Interviewer: The target is bacterial polyhydroxyalkanoic acid synthase: MNKPLTVTIPHQLGREEAKRRLVTGIGQARGYLETVASRIEEQWTGDRLDFHLVALAQAVSGRIDVLDDRVEMEVQLPWALGLLANKIKDRVQRQGTLMLEKKS

The starting nanobody is: ELQLVESGGGLVQAGGSLTVSCAASGFTDGYLIAGWSRQAPGKERELVAYIFSGGSIVYEDTVKGRFTISRDNAKNTLYLQMNSLKPEDTAMYYCARLVDDGELRLYWGQGTQVTVSG

Predicted starting complex, target first:
Amino acid sequence: MNKPLTVTIPHQLGREEAKRRLVTGIGQARGYLETVASRIEEQWTGDRLDFHLVALAQAVSGRIDVLDDRVEMEVQLPWALGLLANKIKDRVQRQGTLMLEKKS
Amino acid sequence: ELQLVESGGGLVQAGGSLTVSCAASGFTDGYLIAGWSRQAPGKERELVAYIFSGGSIVYEDTVKGRFTISRDNAKNTLYLQMNSLKPEDTAMYYCARLVDDGELRLYWGQGTQVTVSG
Repeated sequence: MNKPLTVTIPHQLGREEAKRRLVTGIGQARGYLETVASRIEEQWTGDRLDFHLVALAQAVSGRIDVLDDRVEMEVQLPWALGLLANKIKDRVQRQGTLMLEKKS
Repeated sequence: ELQLVESGGGLVQAGGSLTVSCAASGFTDGYLIAGWSRQAPGKERELVAYIFSGGSIVYEDTVKGRFTISRDNAKNTLYLQMNSLKPEDTAMYYCARLVDDGELRLYWGQGTQVTVSG
């Protein structure tokens, strides 16, 4: 039984702008995501995104919570993908930080 | 660019054995994961056995103890030895390789058919 992968990405955008950027960024990243995953489904409920996908024929689920000063992400990786957890975390952290960077 | 070609599929009776092979060509031998998935008619493709670059191996529960994945790095070839075959193992067997060269890329072969009768 694997504990979930967690990522926290701080921001100074406020909840509404951070959510807008996430929505846009996920849409822009979808083509790349489809090269490594399939059956990508997402659903927003307020400021929480729940998602499901299939990678290497394994079901992956998770959620993203948008808060006033940070984004929190939790991913339940199947046992088969757990050995990639650190690489996945680093990539998500880097891309999320760039997406939520405050620019003029 | 990276090409994966499976071979060794065929018809075998229940209880029998079969080895399938996957030759890789046209690209670097680096990978994060290499392994096998299968797809039975009308079903989703499912993981069978994968080797991680560090040497760890993962098997789907229903094949543990019956299937053995191995590799010959000198030949850039991946093998799946299947013993005690059952009719429910009937599927198209695909090899796959996940490569990270700054972006993750997943490559699939075209598959080799394994049919278990009886």

Designer: All structures and outcomes here are computed rather than measured, with each effect inferred by comparing predicted interfaces.

Interviewer: Numbering each chain sequentially, what does L98W in the binder's CDR3 do?

Designer: It is predicted to diminish binding. Leu98 only grazes the target's Leu56 and Leu84, and with tryptophan the binder cannot be placed reliably. The larger ring may not fit in these surroundings, so the start remains the working design.

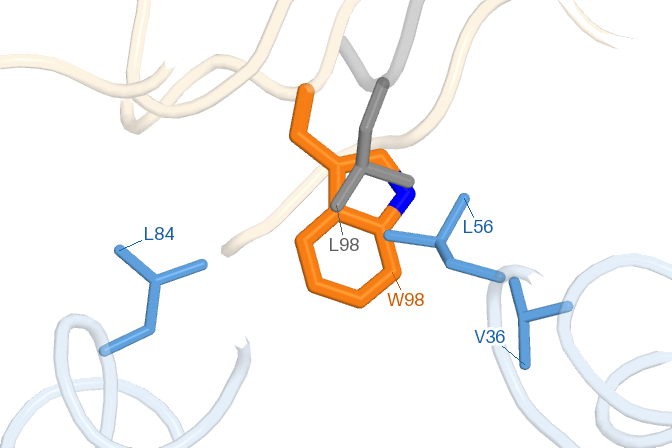
L98W is shown with target Val36, Leu56 and Leu84, the old side chain in gray, the new in orange and the target's residues in blue. In every panel, a dashed line is a polar contact in that particular model; only those that persist from model to model count as bonds in the text.

Interviewer: What about S56Y/E103S/L106F?

Designer: Predicted binding is reduced. The binder's Leu106 rests against target Leu56, while its Ser56 and Glu103 make only glancing contacts. Either aromatic ring could crowd the interface, but the mutant's pose is too uncertain to tell.

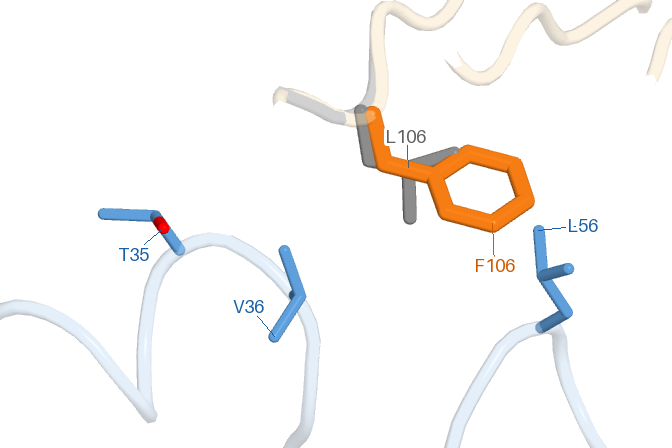
L106F is overlaid on the earlier pose beside target Thr35, Val36 and Leu56.

Interviewer: And L32K/F52V/L106N?

Designer: That is expected to reduce affinity sharply, and no dependable pose emerges. The original residues, one from each CDR, together cover the target's Leu56, Leu83, Leu84 and Lys87. Charged, smaller or polar replacements probably suit this largely hydrophobic surface poorly.

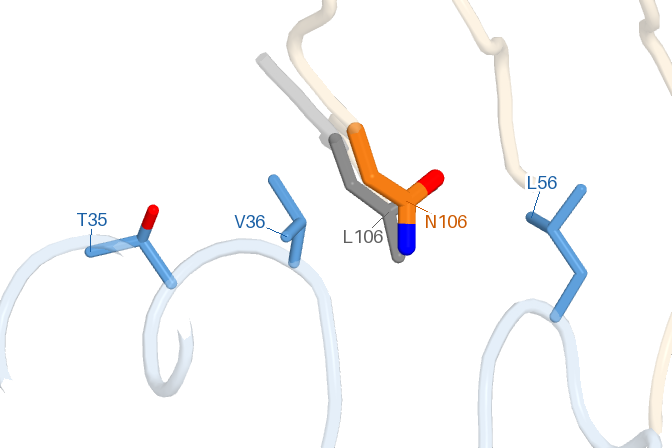
L106N appears with target Thr35, Val36 and Leu56.

Interviewer: How does L104W in CDR3 fare?

Designer: It is predicted to boost binding and gives the new working design. Leu104 lies against target Arg91 and makes a backbone hydrogen bond to target Tyr32. Tryptophan keeps both and also reaches the target's Lys87 and Ile88. Its broad ring can cover the hydrocarbon stems of lysine and arginine, which apparently outweighs a lost salt bridge from binder Asp100 to target Lys87.

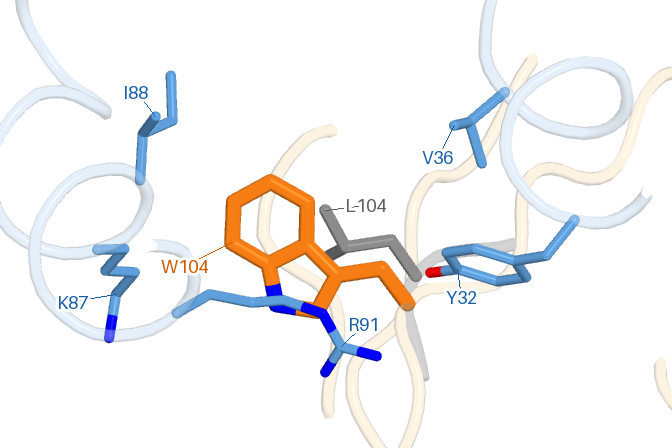
L104W is drawn among target Tyr32, Val36, Lys87, Ile88 and Arg91.

Interviewer: What happens with I33L/S53N/L106K?

Designer: Predicted binding is greatly reduced, with no trustworthy pose. Binder Ile33 meets target Leu84, and binder Ser53 has no steady partner. I suspect Lys106, which brings a charge where leucine lies against the target's Val36 and Leu56, but that edit is not isolated.

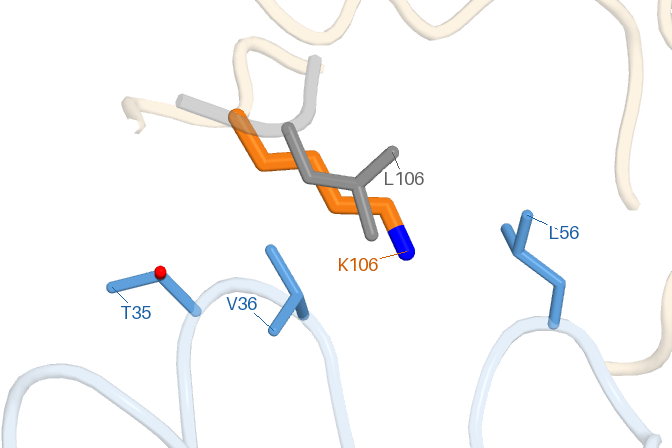
L106K is shown near target Thr35, Val36 and Leu56.

Interviewer: And I33M/W104L?

Designer: This mutant is expected to reduce affinity. Binder Met33 adds contact with target Leu56, and binder Asp100 regains its salt bridge, but Leu104 gives up the ring's contacts with target Lys87, Ile88 and Arg91. That coverage seems worth more than the gains.

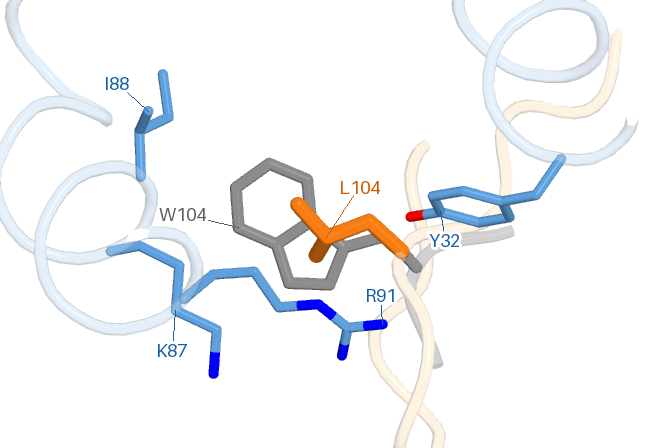
W104L appears beside target Tyr32, Lys87, Ile88 and Arg91.

Interviewer: What does F52T/E103L/W104T do?

Designer: It is predicted to diminish binding severely, leaving the binder's placement unresolved. Two rings go at once: Phe52, against target Leu83 and Leu84, and Trp104, further along that helical surface. Small, polar threonines probably cannot replace so much contact.

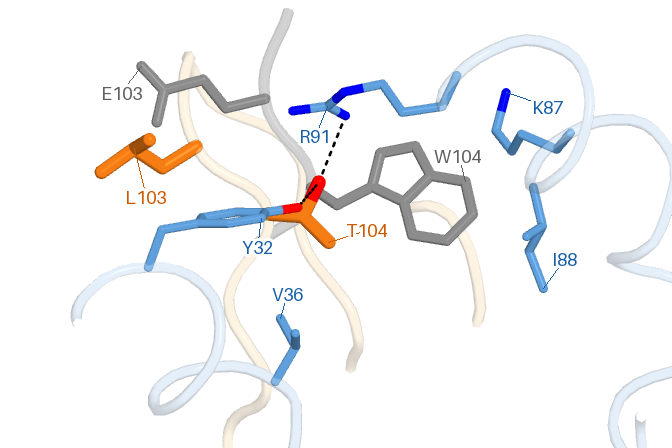
W104T and E103L are shown with target Tyr32, Val36, Lys87, Ile88 and Arg91.

Interviewer: How about L32V/S53V/S56M?

Designer: Expected affinity falls steeply. Valine may be too short to keep binder Leu32's contact with target Lys87, while the two CDR2 serines have little contact to lose. Without a reliable pose, the cause stays open.

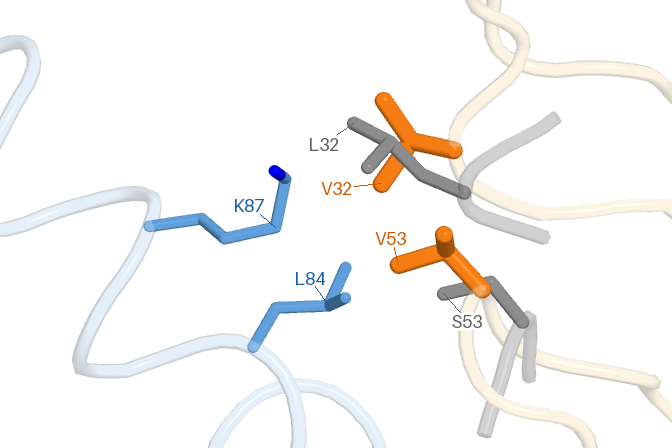
L32V and S53V are drawn with target Leu84 and Lys87.

Interviewer: And L32W/W104E?

Designer: Predicted binding is much reduced, and the pose is uncertain. Glutamate might seem a match for the target's Lys87 and Arg91, but it sacrifices the ring that covers them. Tryptophan at binder position 32 may also be too bulky.

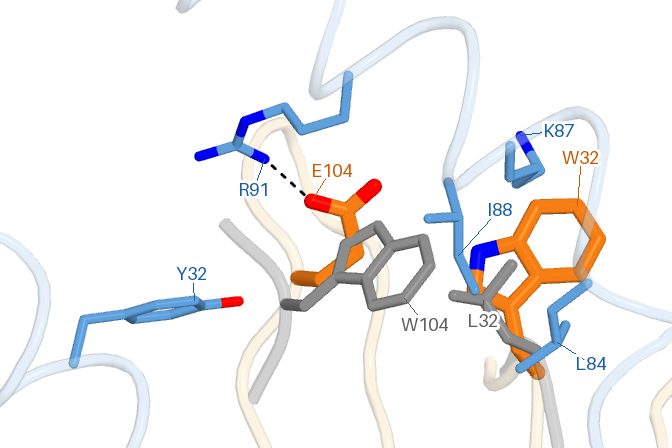
W104E and L32W appear with target Tyr32, Leu84, Lys87, Ile88 and Arg91.

Interviewer: What comes of F52A/S56T/L98W?

Designer: It is expected to enhance affinity, and all three edits join the working design. Where leucine made little contact, Trp98 nestles among the target's Val36, Ala55, Leu56, Leu81 and Leu84. In CDR2, Ala52 keeps target Leu83 but releases Leu84, and Thr56 sits more firmly against that same Leu83. Binder Arg45 gains target Ala57, while the salt bridge from binder Glu44 to target Arg39 and Trp104's hydrogen bond to target Tyr32 disappear.

Since L98W alone reduces predicted binding, context matters. Shrinking Phe52 may let the binder settle so that the tryptophan fits.

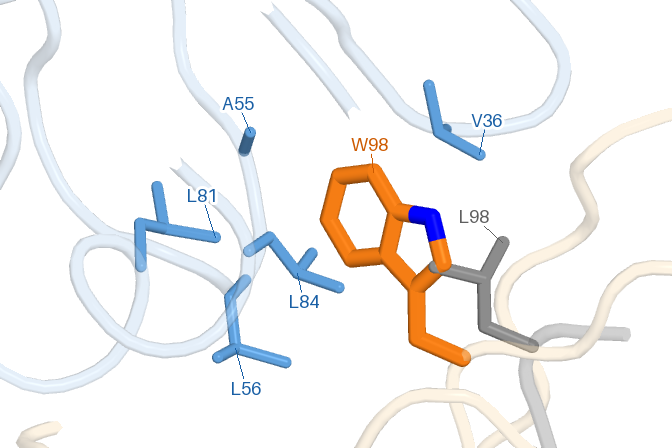
L98W is shown among target Val36, Ala55, Leu56, Leu81 and Leu84.

Interviewer: What about A52F/Y59V in CDR2?

Designer: The pair is predicted to diminish binding strongly. Phe52 touches more of the target, adding Ala80 and Leu84, yet binder Leu32 loses target Leu84 and binder Ile33 loses target Leu83. The ring may prop CDR1 away. Val59 also drops a faint contact with target Trp79, so neither edit takes sole blame.

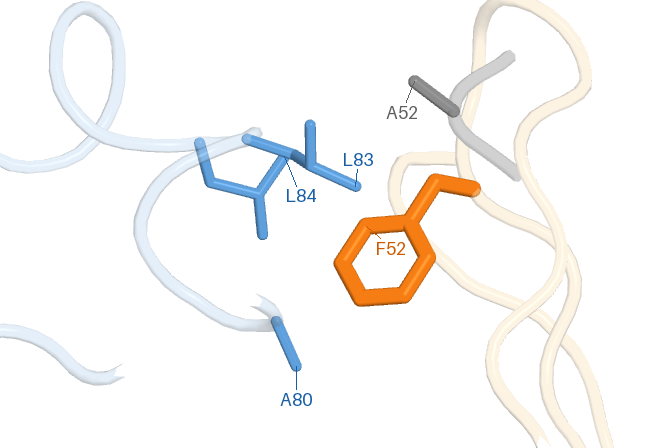
A52F appears beside target Ala80, Leu83 and Leu84.

Interviewer: And T56W alone?

Designer: Predicted binding drops sharply. Binder Thr56 sits against target Leu83, and tryptophan yields no credible pose, suggesting that this spot needs a compact side chain.

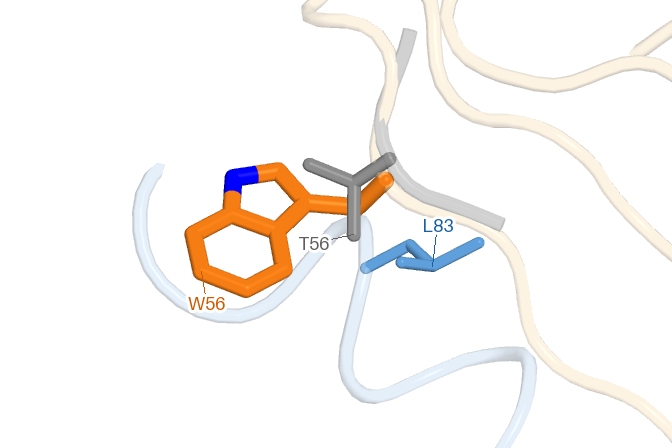
T56W is overlaid on the earlier pose next to target Leu83.

Interviewer: What does I33V in CDR1 do?

Designer: It is expected to reduce affinity. Both side chains meet the target's Leu83 and Leu84, so the contacts do not explain it. Valine, one carbon smaller, may fill the space less snugly.

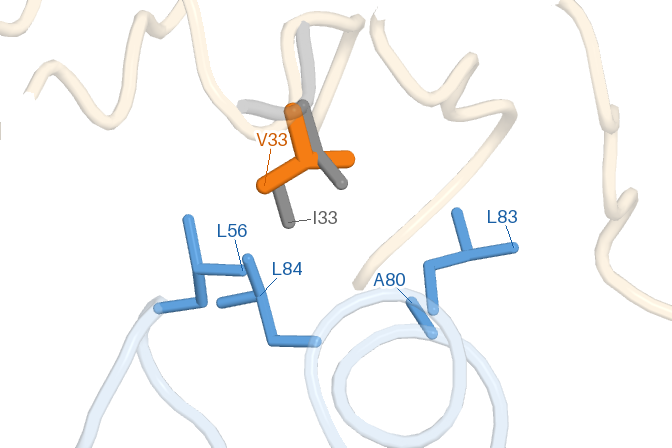
I33V is drawn with target Leu56, Ala80, Leu83 and Leu84.

Interviewer: How does W98M fare?

Designer: Predicted binding is greatly reduced. Methionine merely brushes target Leu84, vacating the hydrophobic pocket that tryptophan fills. The binder regains backbone hydrogen bonds to the target's Arg91 and Tyr32, but they do not compensate. This single edit shows how much the working design relies on Trp98.

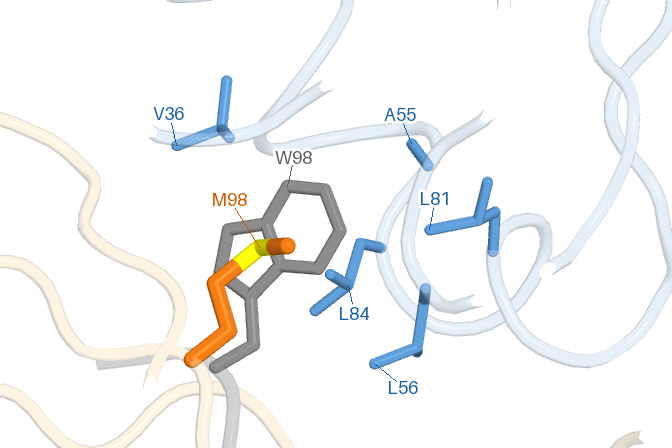
W98M is shown with target Val36, Ala55, Leu56, Leu81 and Leu84.

Interviewer: And A96L, at the base of CDR3?

Designer: It is predicted to diminish binding markedly. Leucine, like alanine, only skims target Leu56, but contacts shift elsewhere. The binder's Glu44 salt bridge returns, among other gains, while its Leu32, Ile33 and Arg45 lose target Leu84, Leu83 and Ala57, respectively. The bulk seems to nudge the binder into a poorer fit.

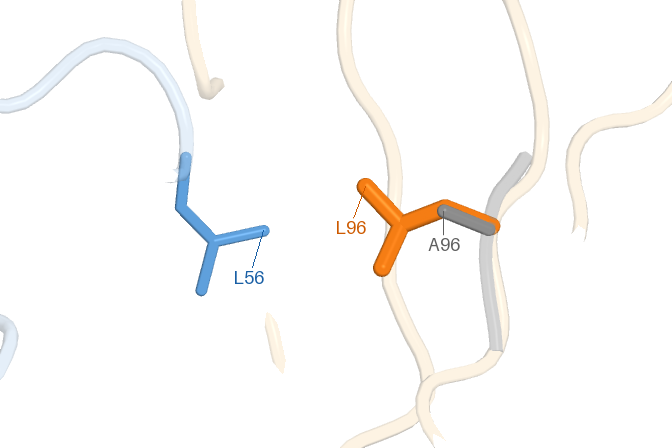
A96L appears beside target Leu56, with the old binder laid onto the new pose.

Interviewer: What about Y59V/L106Y?

Designer: Expected affinity is far lower, with no settled pose. Binder Leu106 fits against the target's Val36 and Leu56 and bonds backbone to backbone with its Thr35. A larger, polar-tipped ring could disrupt that, although Y59V may contribute too.

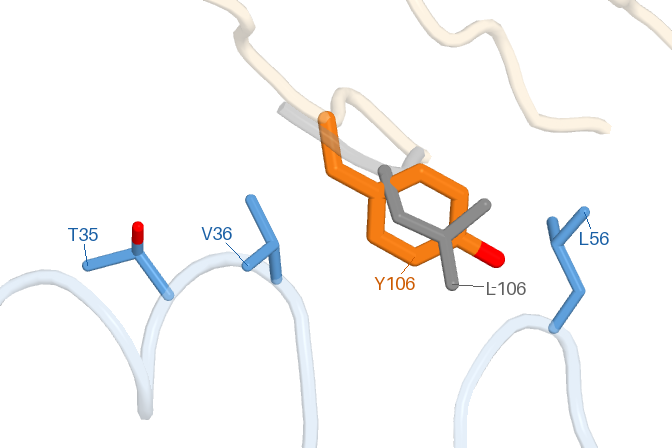
L106Y is drawn near target Thr35, Val36 and Leu56.

Interviewer: And Y59R/E103I?

Designer: Predicted binding is improved, making this the working design. Glu103 hardly reaches target Tyr32, whereas Ile103 leans on target Thr35, plausibly a better partner for an uncharged side chain. Arg59, like tyrosine, just brushes target Trp79, and binder Val58 loses target Ala80. The contacts point to Ile103, but the edits are not separated.

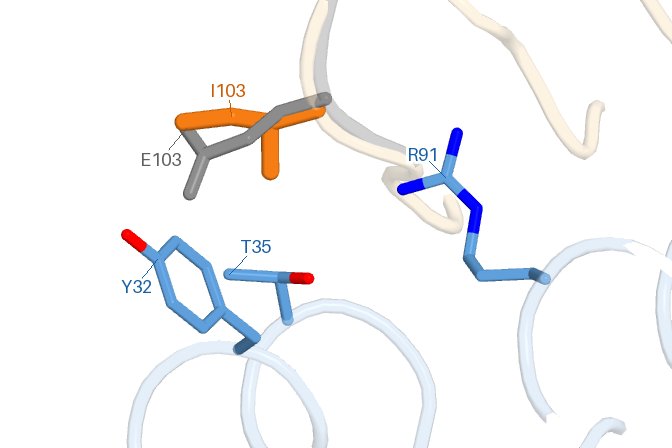
E103I is shown with target Tyr32, Thr35 and Arg91.

Interviewer: What happens with I103H/W104D/R105H?

Designer: It is expected to reduce affinity greatly. Both histidines contact target Thr35, and the binder's Asp104 and Asp100 form salt bridges to target Arg91. However, tryptophan's cover over target Lys87, Ile88 and Arg91 is gone, and charge pairs competing with water probably cannot repay that loss.

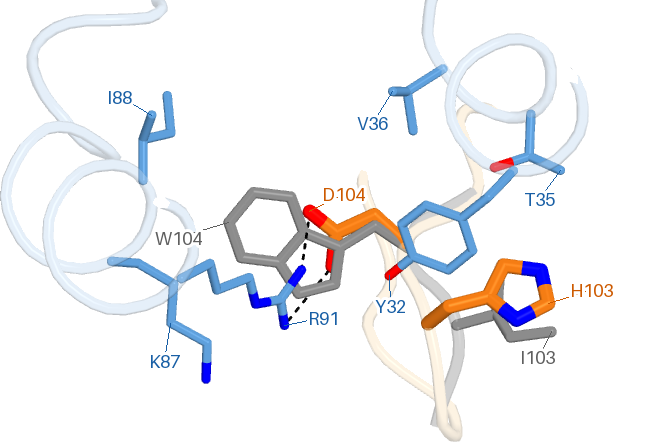
W104D and I103H appear with target Tyr32, Thr35, Val36, Lys87, Ile88 and Arg91.

Interviewer: Which design is best overall?

Designer: The one carrying F52A/S56T/Y59R/L98W/E103I/L104W. Its predicted binding is far better than the start's, and its interface is modelled with confidence: ELQLVESGGGLVQAGGSLTVSCAASGFTDGYLIAGWSRQAPGKERELVAYIASGGTIVREDTVKGRFTISRDNAKNTLYLQMNSLKPEDTAMYYCARWVDDGIWRLYWGQGTQVTVSG

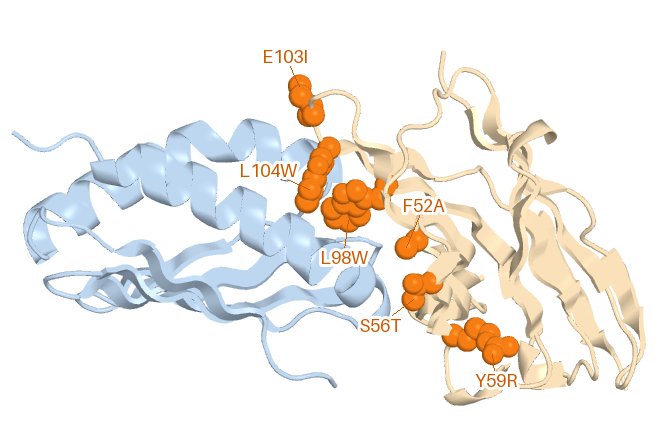
The whole final complex shows the target in pale blue and the binder in pale orange, with side chains that differ from the start as orange spheres.

Interviewer: So what does this target want from a binder?

Designer: The predictions favor well-fitted hydrophobic contact, anchored by two CDR3 tryptophans. Trp98 fills the pocket around target Leu56 and Leu84, and Trp104 covers target Lys87, Ile88 and Arg91. Around them, they favor the binder's aliphatic Leu32, Ile33, Leu106 and probably Ile103, with compact residues at 52 and 56 accompanying Trp98. The binder's Leu47, Tyr50, Val58 and Trp108 extend the interface around target Leu56 and Trp79, though no edit tests them.

The predictions disfavor bulk at binder positions 56 and 96, shortening Ile33, and trading either tryptophan for a smaller side chain, even one offering a salt bridge. Polar or aromatic replacements for binder Leu106 also look unpromising, although they appear only alongside other edits.